# Substitutions in a minibinder against BetI

The target is the HTH-type transcriptional regulator BetI, from Pseudomonadota.

Target sequence: MPKVGMQPVRRRQLIDATIETIHSHGFADTTIARISKTAGMSSGIISHYFGGKNALLEATMRSLMQDLRNDYLVRLATAKTPIDRLEAIINTNFNEEQFTPQVTVAWLSFWAQVPFSDALRRLNNIYFQRLASNLRHELRQLTTEECADDISAAIAAMVDGIWVRTGLSRGKADIGGARKMVLGTLRLYLANSPAR

Starting binder sequence: MVPEYYRKDVLKELKIWYKFLKEEMADKGKSVKDATLEEQELAYEEFLNLFGVFPDKKVAKYVVEEFEKLLKEKGIPMSEEILKQMKKDFGV

A model of the two together, with the target as the first chain:
Amino acid sequence: MPKVGMQPVRRRQLIDATIETIHSHGFADTTIARISKTAGMSSGIISHYFGGKNALLEATMRSLMQDLRNDYLVRLATAKTPIDRLEAIINTNFNEEQFTPQVTVAWLSFWAQVPFSDALRRLNNIYFQRLASNLRHELRQLTTEECADDISAAIAAMVDGIWVRTGLSRGKADIGGARKMVLGTLRLYLANSPAR
Amino acid sequence: MVPEYYRKDVLKELKIWYKFLKEEMADKGKSVKDATLEEQELAYEEFLNLFGVFPDKKVAKYVVEEFEKLLKEKGIPMSEEILKQMKKDFGV
């Protein structure tokens, strides 16, 4: 049975090694042996705590989602209006630590597996629900419920699309361009929507 | 007072959380009632990840109350440490 209590530092190192291994070899060629070598850990220890590659990939995805949530919480500390909080949501999704070639490829690799893994599909649904819910929560303070639902869905899809295109390019992640594009589109939607 | 659309969103998100927990436990051949401490911690992390930060304290309180109600109704164990941390995380 997996044990609770892998040291947080070791767990982080393992997550980072998983992301790097996927980026270097692709998901299909990622193995516990390659991850353990990259992490400087025994394959046996990794297998004991996680049981296998799929459980480790799940843990990695949860960690990436938690990193995004933590960045959002930091930005919320100084966000006073619904507009400020919408900007915080967008800036979180295109932040220096997460919107990188390595992480975007990791997300692209996960998304490729989502249709074929119930566990990864459930985790991805949590991600989709959180992004849409955060946007909708703020938008319902600014426009009608119907417009808030439509705008949140459109903006969430745009965020996802930019992540997909960045991962596919394997090139530089253009944080400033991504933020400008999504915030500009959001402002255009709000300017053309009924005020609440 | 918590507006109806917030209540509807919260209840929908809690149903999704419960559905996923139930499916995850079933994959292990287990009832949600038998969640170990590790499984409780992961379930709580997913609850935090599913729910955004609510700047309105009334909404935060509602989320916590409905979560606790769901735990009781479904017999889902959560350690006292997790429940105490939840109060701090939501500011309630």
């Amino acid at each position: 049975m997996p044990k609770v209590g892998m040291q947080p530092v070791r767990r982080r190192q393992l997550i980072d090694a998983t992301i790097e291994t996927i980026h270097s070899h692709g998901f299909a060629d990622t193995t516990i042996a390659r991850i353990s070598k990259t992490a400087g850990m025994s394959s046996g220890i990794i297998s004991h705590y996680f049981g296998g590659k799929n459980a480790l990939l799940e843990a990695t995805m949860r960690s990436l989602m938690q990193d995004l949530r933590n960045d959002y919480l930091v930005r919320l500390a100084t966000a006073k209006t619904p507009i400020d909080r919408l900007e915080a949501i967008i800036n979180t999704n295109f932040n220096e630590e997460q919107f990188t070639p390595q992480v975007t490829v990791a997300w692209l690799s996960f998304w490729a597996q989502v249709p074929f893994s119930d566990a990864l599909r459930r985790l991805n649904n949590i991600y989709f629900q959180r992004l849409a819910s955060n946007l909708r929560h703020e938008l319902r303070q600014l426009t009608t419920e119907e417009c808030a639902d439509d705008i949140s869905a459109a903006i969430a899809a745009m965020v996802d699309g930019i992540w997909v295109r960045t991962g596919l390019s394997r090139g530089k992640a253009d944080i400033g361009g991504a933020r400008k594009m999504v915030l500009g589109t959001l402002r255009l939607y709000l300017a053309n929507s009924p005020a609440r | 007072m918590v507006p109806e659309y917030y209540r509807k969103d919260v209840l929908k998100e809690l149903k999704i959380w419960y559905k996923f927990l139930k499916e995850e436990m079933a994959d292990k051949g287990k009832s949600v009632k038998d969640a170990t401490l590790e499984e409780q911690e992961l379930a709580y992390e997913e609850f935090l990840n599913l729910f955004g930060v609510f700047p309105d304290k009334k909404v935060a309180k509602y989320v916590v109350e409905e979560f606790e109600k769901l735990l009781k109704e479904k017999g889902i164990p959560m350690s006292e440490e997790i429940l105490k941390q939840m109060k701090k995380d939501f500011g309630v």

All structures and binding outcomes here come from computation, not from measurement.

## 1. E24H and L50I

Following E24H and L50I, the target is predicted to be bound far worse than by the starting design, which remains the parent. In the parent, Leu50 on helix 2 rests against target Ile126 and Gln129, while Glu24 on helix 1 grazes target Arg62 and Arg122. The candidate has no reliable bound structure. Isoleucine's branching near the backbone may fit poorly, or losing an acid near the arginines may hurt, but the effects cannot be separated.

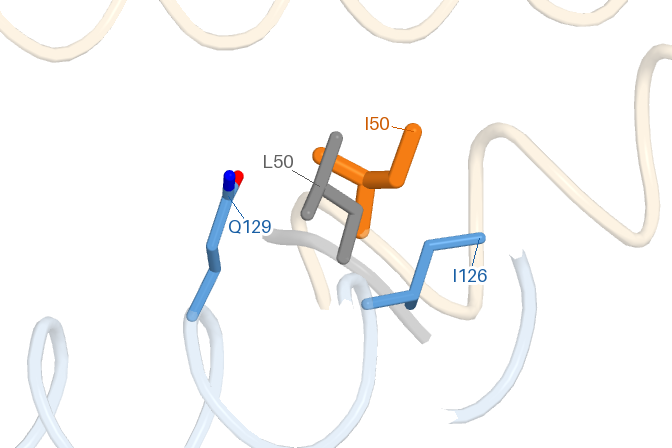
L50I beside target Ile126 and Gln129, with the old side chain in gray, the new one in orange and target residues in blue. Only one of the repeated predictions is pictured each time, with dashes for its possible hydrogen bonds; the text goes by what most predictions agree on, which may be fewer bonds.

## 2. E13G and E41K

For E13G and E41K, the model expects binding to hold about level. Glycine removes the hydrogen bond from binder Glu13 on helix 1 to target Ser133, and position 41 on helix 2 makes no lasting contact with either charge. Binder Val53 picks up target Tyr72 as binder Phe54 leaves target His137. The hydrogen bond appears dispensable here, but with no gain the parent stays.

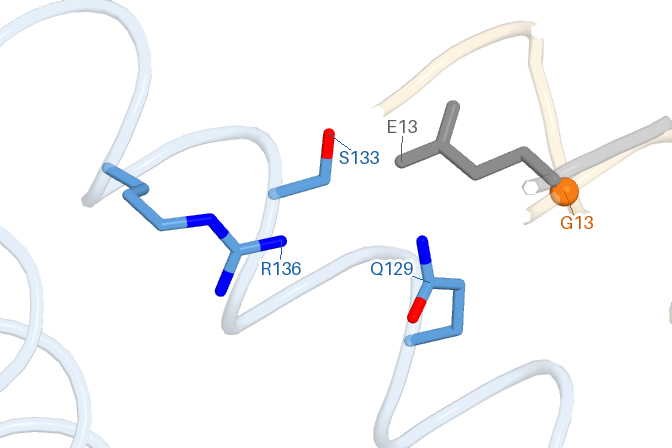
E13G with target Gln129, Ser133 and Arg136.

## 3. V53T

V53T on the binder: predicted binding is up on the parent. In the binder's loop, Val53 lies against target Leu73 and Leu76. Thr53 instead meets target Arg69 and Tyr72 and hydrogen-bonds to Asn134. Threonine keeps valine's shape but swaps a methyl for a hydroxyl, which probably suits this partly polar site. Binder Leu50 loses its contact with target Gln129. V53T is carried forward.

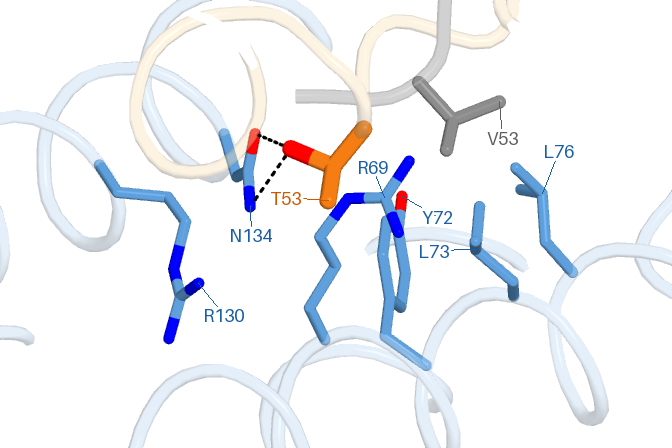
V53T among target Arg69, Tyr72, Leu73, Leu76 and Asn134.

## 4. D27W and L42W

With D27W and L42W, the candidate is expected to bind far worse than the parent. Binder Asp27 on helix 1 forms a salt bridge with target Arg122, despite the like charge of target Asp118 nearby. Binder Leu42 on helix 2 has no persistent contact in this parent. The model cannot place the candidate with confidence, perhaps because of the lost charge pair or the bulk of either tryptophan. Both are dropped.

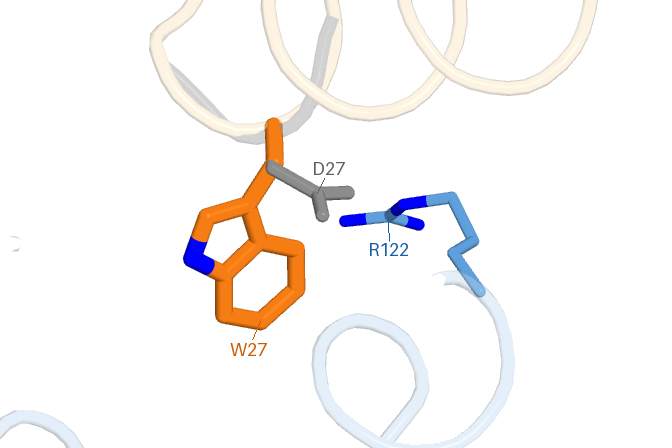
D27W near target Arg122, with the candidate laid onto the parent's pose.

## 5. D9L

For D9L, the model expects binding to fall sharply. Binder Asp9 on helix 1 forms salt bridges with target Arg136 and Arg140, and with leucine no dependable complex emerges. This single substitution shows that the position matters, most likely because a hydrocarbon side chain leaves the arginines without their negative partner. Asp9 stays.

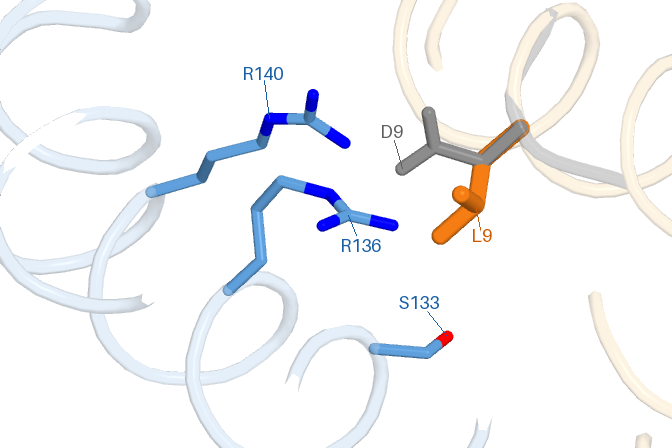
D9L superimposed on the parent's pose, with target Ser133, Arg136 and Arg140.

## 6. E23H and D27N

E23H and D27N on the binder: computed binding is far below the parent's. Binder Glu23 and Asp27, a turn apart on helix 1, both form salt bridges with target Arg122. Their replacements are polar but lack negative charge, and the candidate's placement becomes uncertain. Polarity alone seems insufficient here, though neither substitution is isolated. The parent is kept.

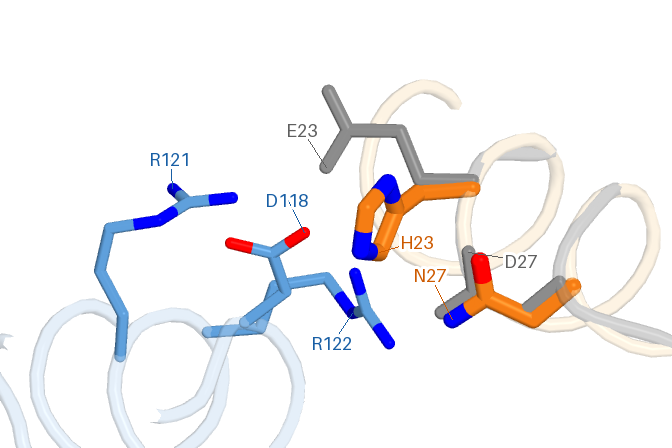
E23H and D27N laid onto the parent's pose, near target Asp118, Arg121 and Arg122.

## 7. E23S and E45D

Following E23S and E45D, the target is predicted to be bound about as well as by the parent. Binder Ser23 still leans on target Arg122, without the salt bridge. On binder helix 2, Glu45 skims target Arg62 and Gln66, and the shorter Asp45 skims only Gln66. A few other contacts shift. The charge at position 23 appears expendable, at least while Asp27 remains. Neither substitution is retained.

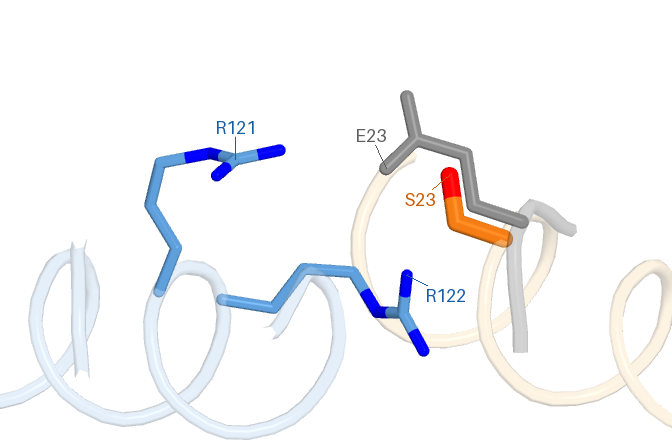
E23S beside target Arg121 and Arg122.

## 8. E24A and L50F

For E24A and L50F, the model expects binding to fall. Binder Glu24 lies against target Arg122, which alanine hardly reaches. Binder Phe50 keeps leucine's contact with target Ile126, but binder Ile16 separates from target Gln129. The larger ring may disturb neighbouring packing, although the loss of Glu24 could also be responsible. The parent stands.

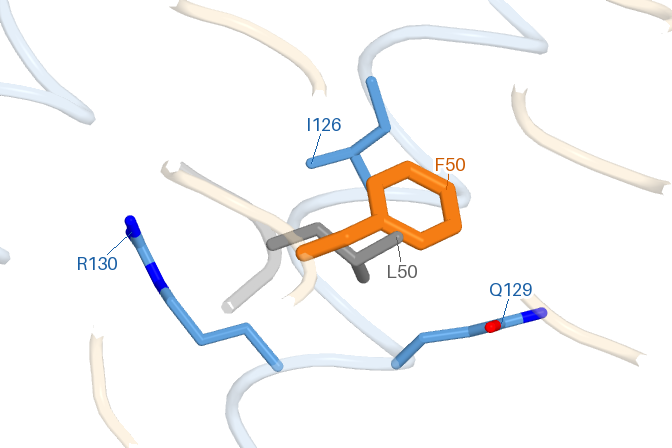
L50F with target Ile126, Gln129 and Arg130.

## 9. Y5I

Y5I on the binder: predicted binding is essentially flat against the parent. Near the start of helix 1, isoleucine touches target Arg140 and Glu145 just as tyrosine does, suggesting that the ring and hydroxyl are unnecessary. Target Gln129 exchanges binder Ile16 for Leu50 as its partner. Tyr5 is kept.

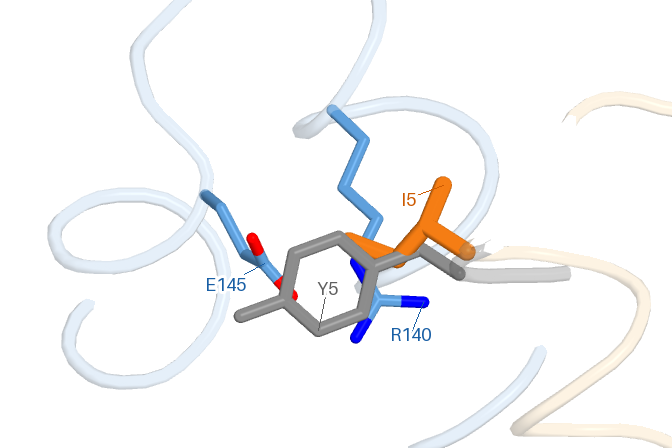
Y5I beside target Arg140 and Glu145.

## 10. Y6Q and F54N

After Y6Q and F54N, the candidate is expected to bind much more weakly than the parent. Binder Tyr6 on helix 1 and Phe54 in the loop both press on target His137, and Tyr6 also hydrogen-bonds to its backbone. With smaller polar amides in their place, the model finds no convincing complex. Aromatic packing around this histidine probably matters, but each ring's share is unknown. The parent is unchanged.

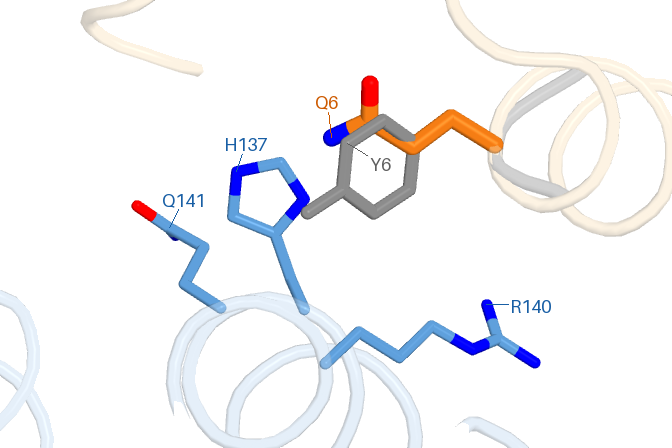
Y6Q overlaid on the parent's pose, with target His137, Arg140 and Gln141.

## 11. N49L

For N49L, the model expects binding to rise. Binder Asn49 on helix 2 only brushes target Met65, Gln66, Arg69, Ile126 and Arg130. Leucine settles against Met65 and Gln66, plausibly because a nonpolar side chain suits the methionine and is comfortable in a helix. Binder Glu45 also gains a hydrogen bond to target Gln66, and binder Leu50 regains target Gln129. N49L joins the parent.

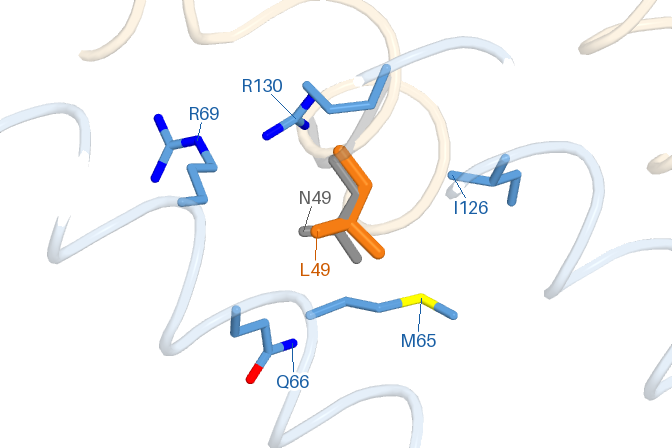
N49L among target Met65, Gln66, Arg69, Ile126 and Arg130.

## 12. E24A and L49P

E24A and L49P on the binder: modelled binding is steeply down from the parent. Ala24 gives up a faint contact with target Arg122. Pro49 loses leucine's packing on target Met65 and Gln66, scarcely reaching the latter. Binder Glu45, Thr53 and Pro55 also lose contacts with target Gln66, Arg69 and Leu76, respectively. Proline probably distorts helix 2 and the following loop, though E24A may contribute. Both are discarded.

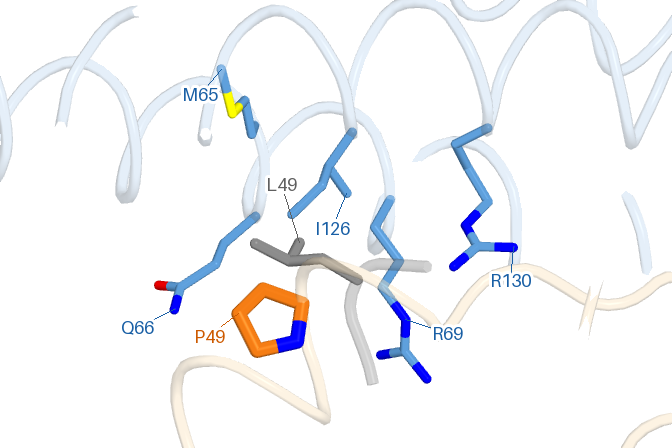
L49P among target Met65, Gln66, Arg69, Ile126 and Arg130.

## 13. E38D

Following E38D, the target is predicted to be bound roughly as well as by the parent. On binder helix 2, Glu38 grazes target Met1, whereas Asp38 grazes Val4. The charge is conserved and the contact marginal, which may explain why length makes little difference. The parent keeps Glu38.

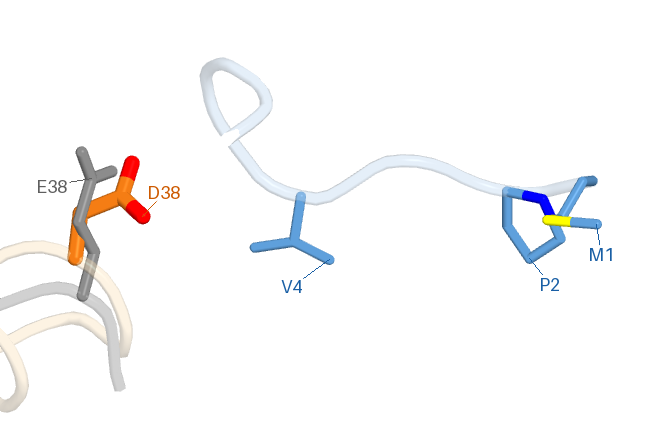
E38D near target Met1, Pro2 and Val4.

## 14. F20M

For F20M, the model expects binding to hold. Binder Phe20 on helix 1 covers target Arg122, Asn125 and Ile126. Methionine keeps Arg122 and Ile126, and binder Glu24 closes in on target Arg122. A flexible hydrophobic chain seems an adequate stand-in for the ring, but the parent is not replaced.

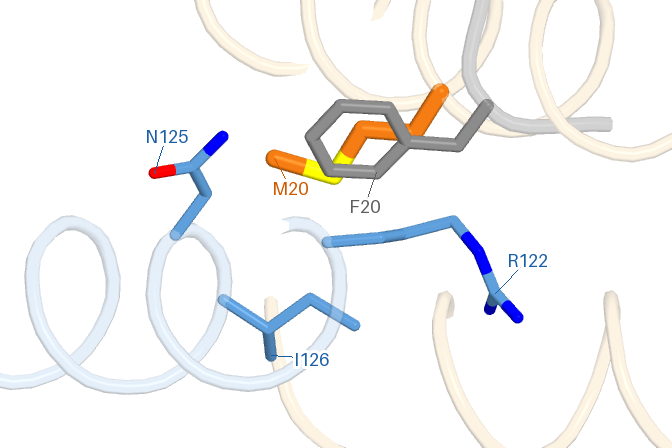
F20M with target Arg122, Asn125 and Ile126.

## 15. F20Y and E46Y

F20Y and E46Y on the binder: predicted binding is up relative to the parent. Tyr20 preserves phenylalanine's packing and adds a hydrogen bond to target Asn125. On helix 2, Tyr46 gives up glutamate's salt bridge to target Arg62 but still lies against Arg62 and Ile126, reaches Leu123 and hydrogen-bonds to Glu58. Binder Glu23 gains a salt bridge to target Arg121. Either tyrosine could help by combining a packing ring with a polar tip. Both are carried forward.

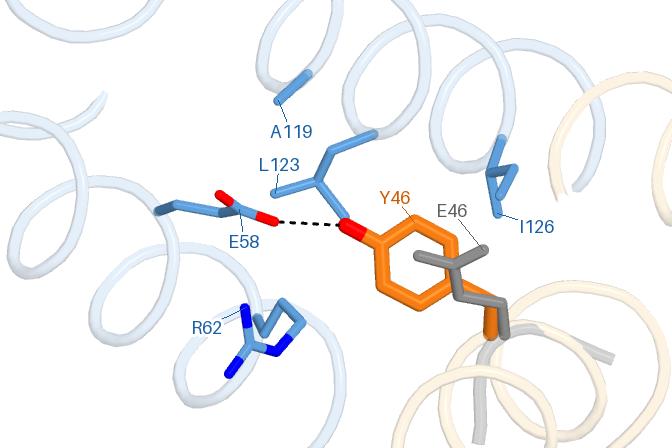
E46Y among target Glu58, Arg62, Leu123 and Ile126.

## 16. I16L and Y46L

With I16L and Y46L, the candidate is expected to bind about as well as the parent. Binder position 16 on helix 1 shifts from target Gln129 to Ile126. Binder Leu46 retains only target Ile126, losing the Glu58 hydrogen bond and the wider packing. Tyr46 therefore seems replaceable, although Leu16 or a new backbone hydrogen bond from binder Leu42 to target Arg62 may compensate. The parent stays.

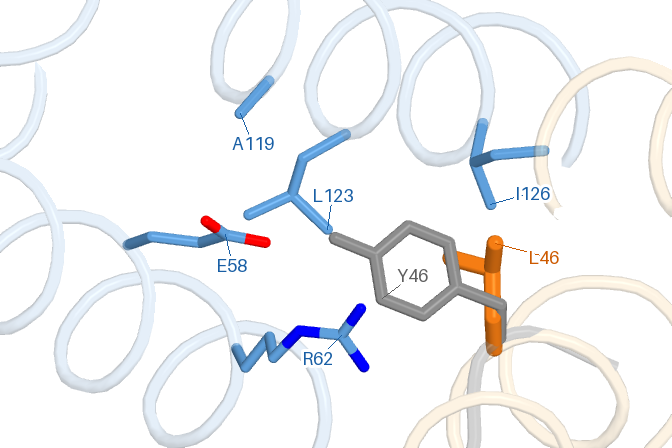
Y46L among target Glu58, Arg62, Leu123 and Ile126.

## 17. I16K

For I16K, the model expects binding to drop. Lysine touches target Gln129 as isoleucine does, and binder Glu23 loses its salt bridge to target Arg121. Candidate 16 loses that bridge without a net cost, so the contacts do not settle the cause. A positive charge may be unwelcome facing this arginine-rich target helix. Ile16 is kept.

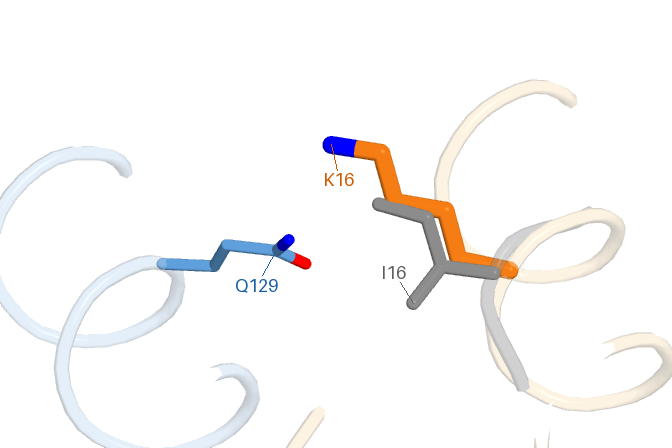
I16K beside target Gln129.

## 18. F51L and F54Y

F51L and F54Y on the binder: computed binding is up on the parent. At the end of helix 2, Phe51 has no lasting target contact, while Leu51 just reaches target Arg130. In the loop, Phe54 only skims target Leu76 in this parent, whereas Tyr54 rests on target His137. Binder Thr53 adds a hydrogen bond to target Arg130, though binder Glu24 nears the like-charged target Glu58. A better-seated loop may explain the gain, and either substitution could produce it. Both are kept.

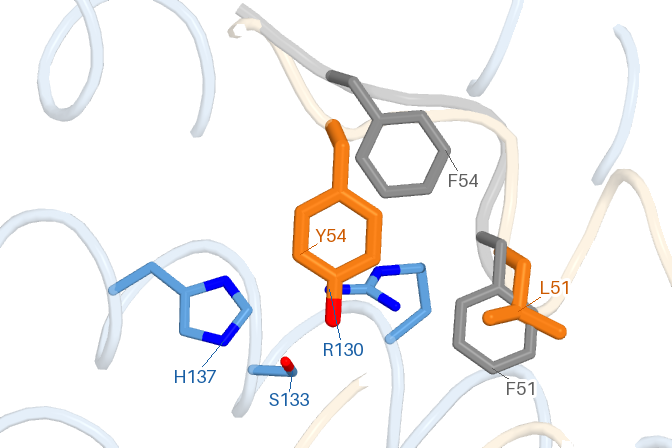
F51L and F54Y with target Arg130, Ser133 and His137.

## The final design and what BetI wants from a binder

Candidate 18 is the best overall and is predicted to bind far better than the start, with a confidently modelled interface. It carries F20Y, E46Y, N49L, F51L, V53T and F54Y.

Final binder sequence: MVPEYYRKDVLKELKIWYKYLKEEMADKGKSVKDATLEEQELAYEYFLLLLGTYPDKKVAKYVVEEFEKLLKEKGIPMSEEILKQMKKDFGV

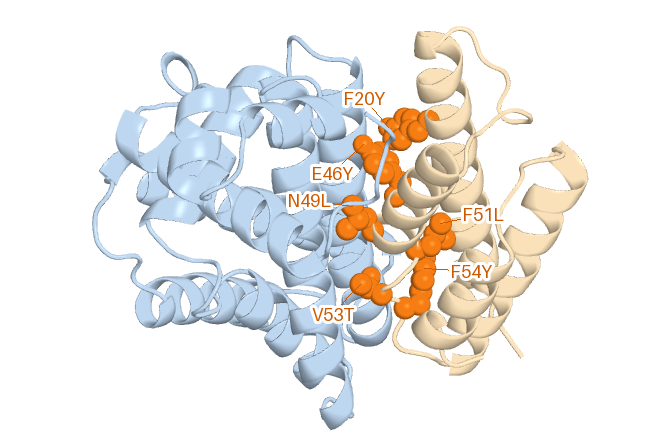
The final complex, with the target in pale blue, the binder in pale orange and side chains that differ from the start as orange spheres.

The predictions favor acids on binder helix 1 facing the target's arginines. The clearest case is binder Asp9, near target Arg136 and Arg140. Binder Asp27 opposite target Arg122 also looks valuable, although it is never changed alone.

Between these charged sites, the predictions favor hydrophobic packing. Binder Leu49 against target Met65 helps by itself. Binder Tyr20, Tyr46 and Leu50 surround target Ile126; the tyrosines help as a pair, though candidates with Met20 or Leu46 match their parents. In the binder loop, position 53 favors threonine, whose hydroxyl can reach target Asn134 and Arg130. Aromatic rings at binder positions 6 and 54 appear to suit target His137, with Tyr54 favored in company with Leu51.

Binder positions 5, 13, 38, 41 and 45 tolerate the substitutions tried. The predictions argue against a nonpolar replacement for Asp9, lysine at 16, neutralizing 23 and 27 together, and removing the rings at both 6 and 54. On evidence from paired substitutions only, they also disfavor proline at 49, tryptophans at 27 and 42, and replacing Leu50 along with Glu24.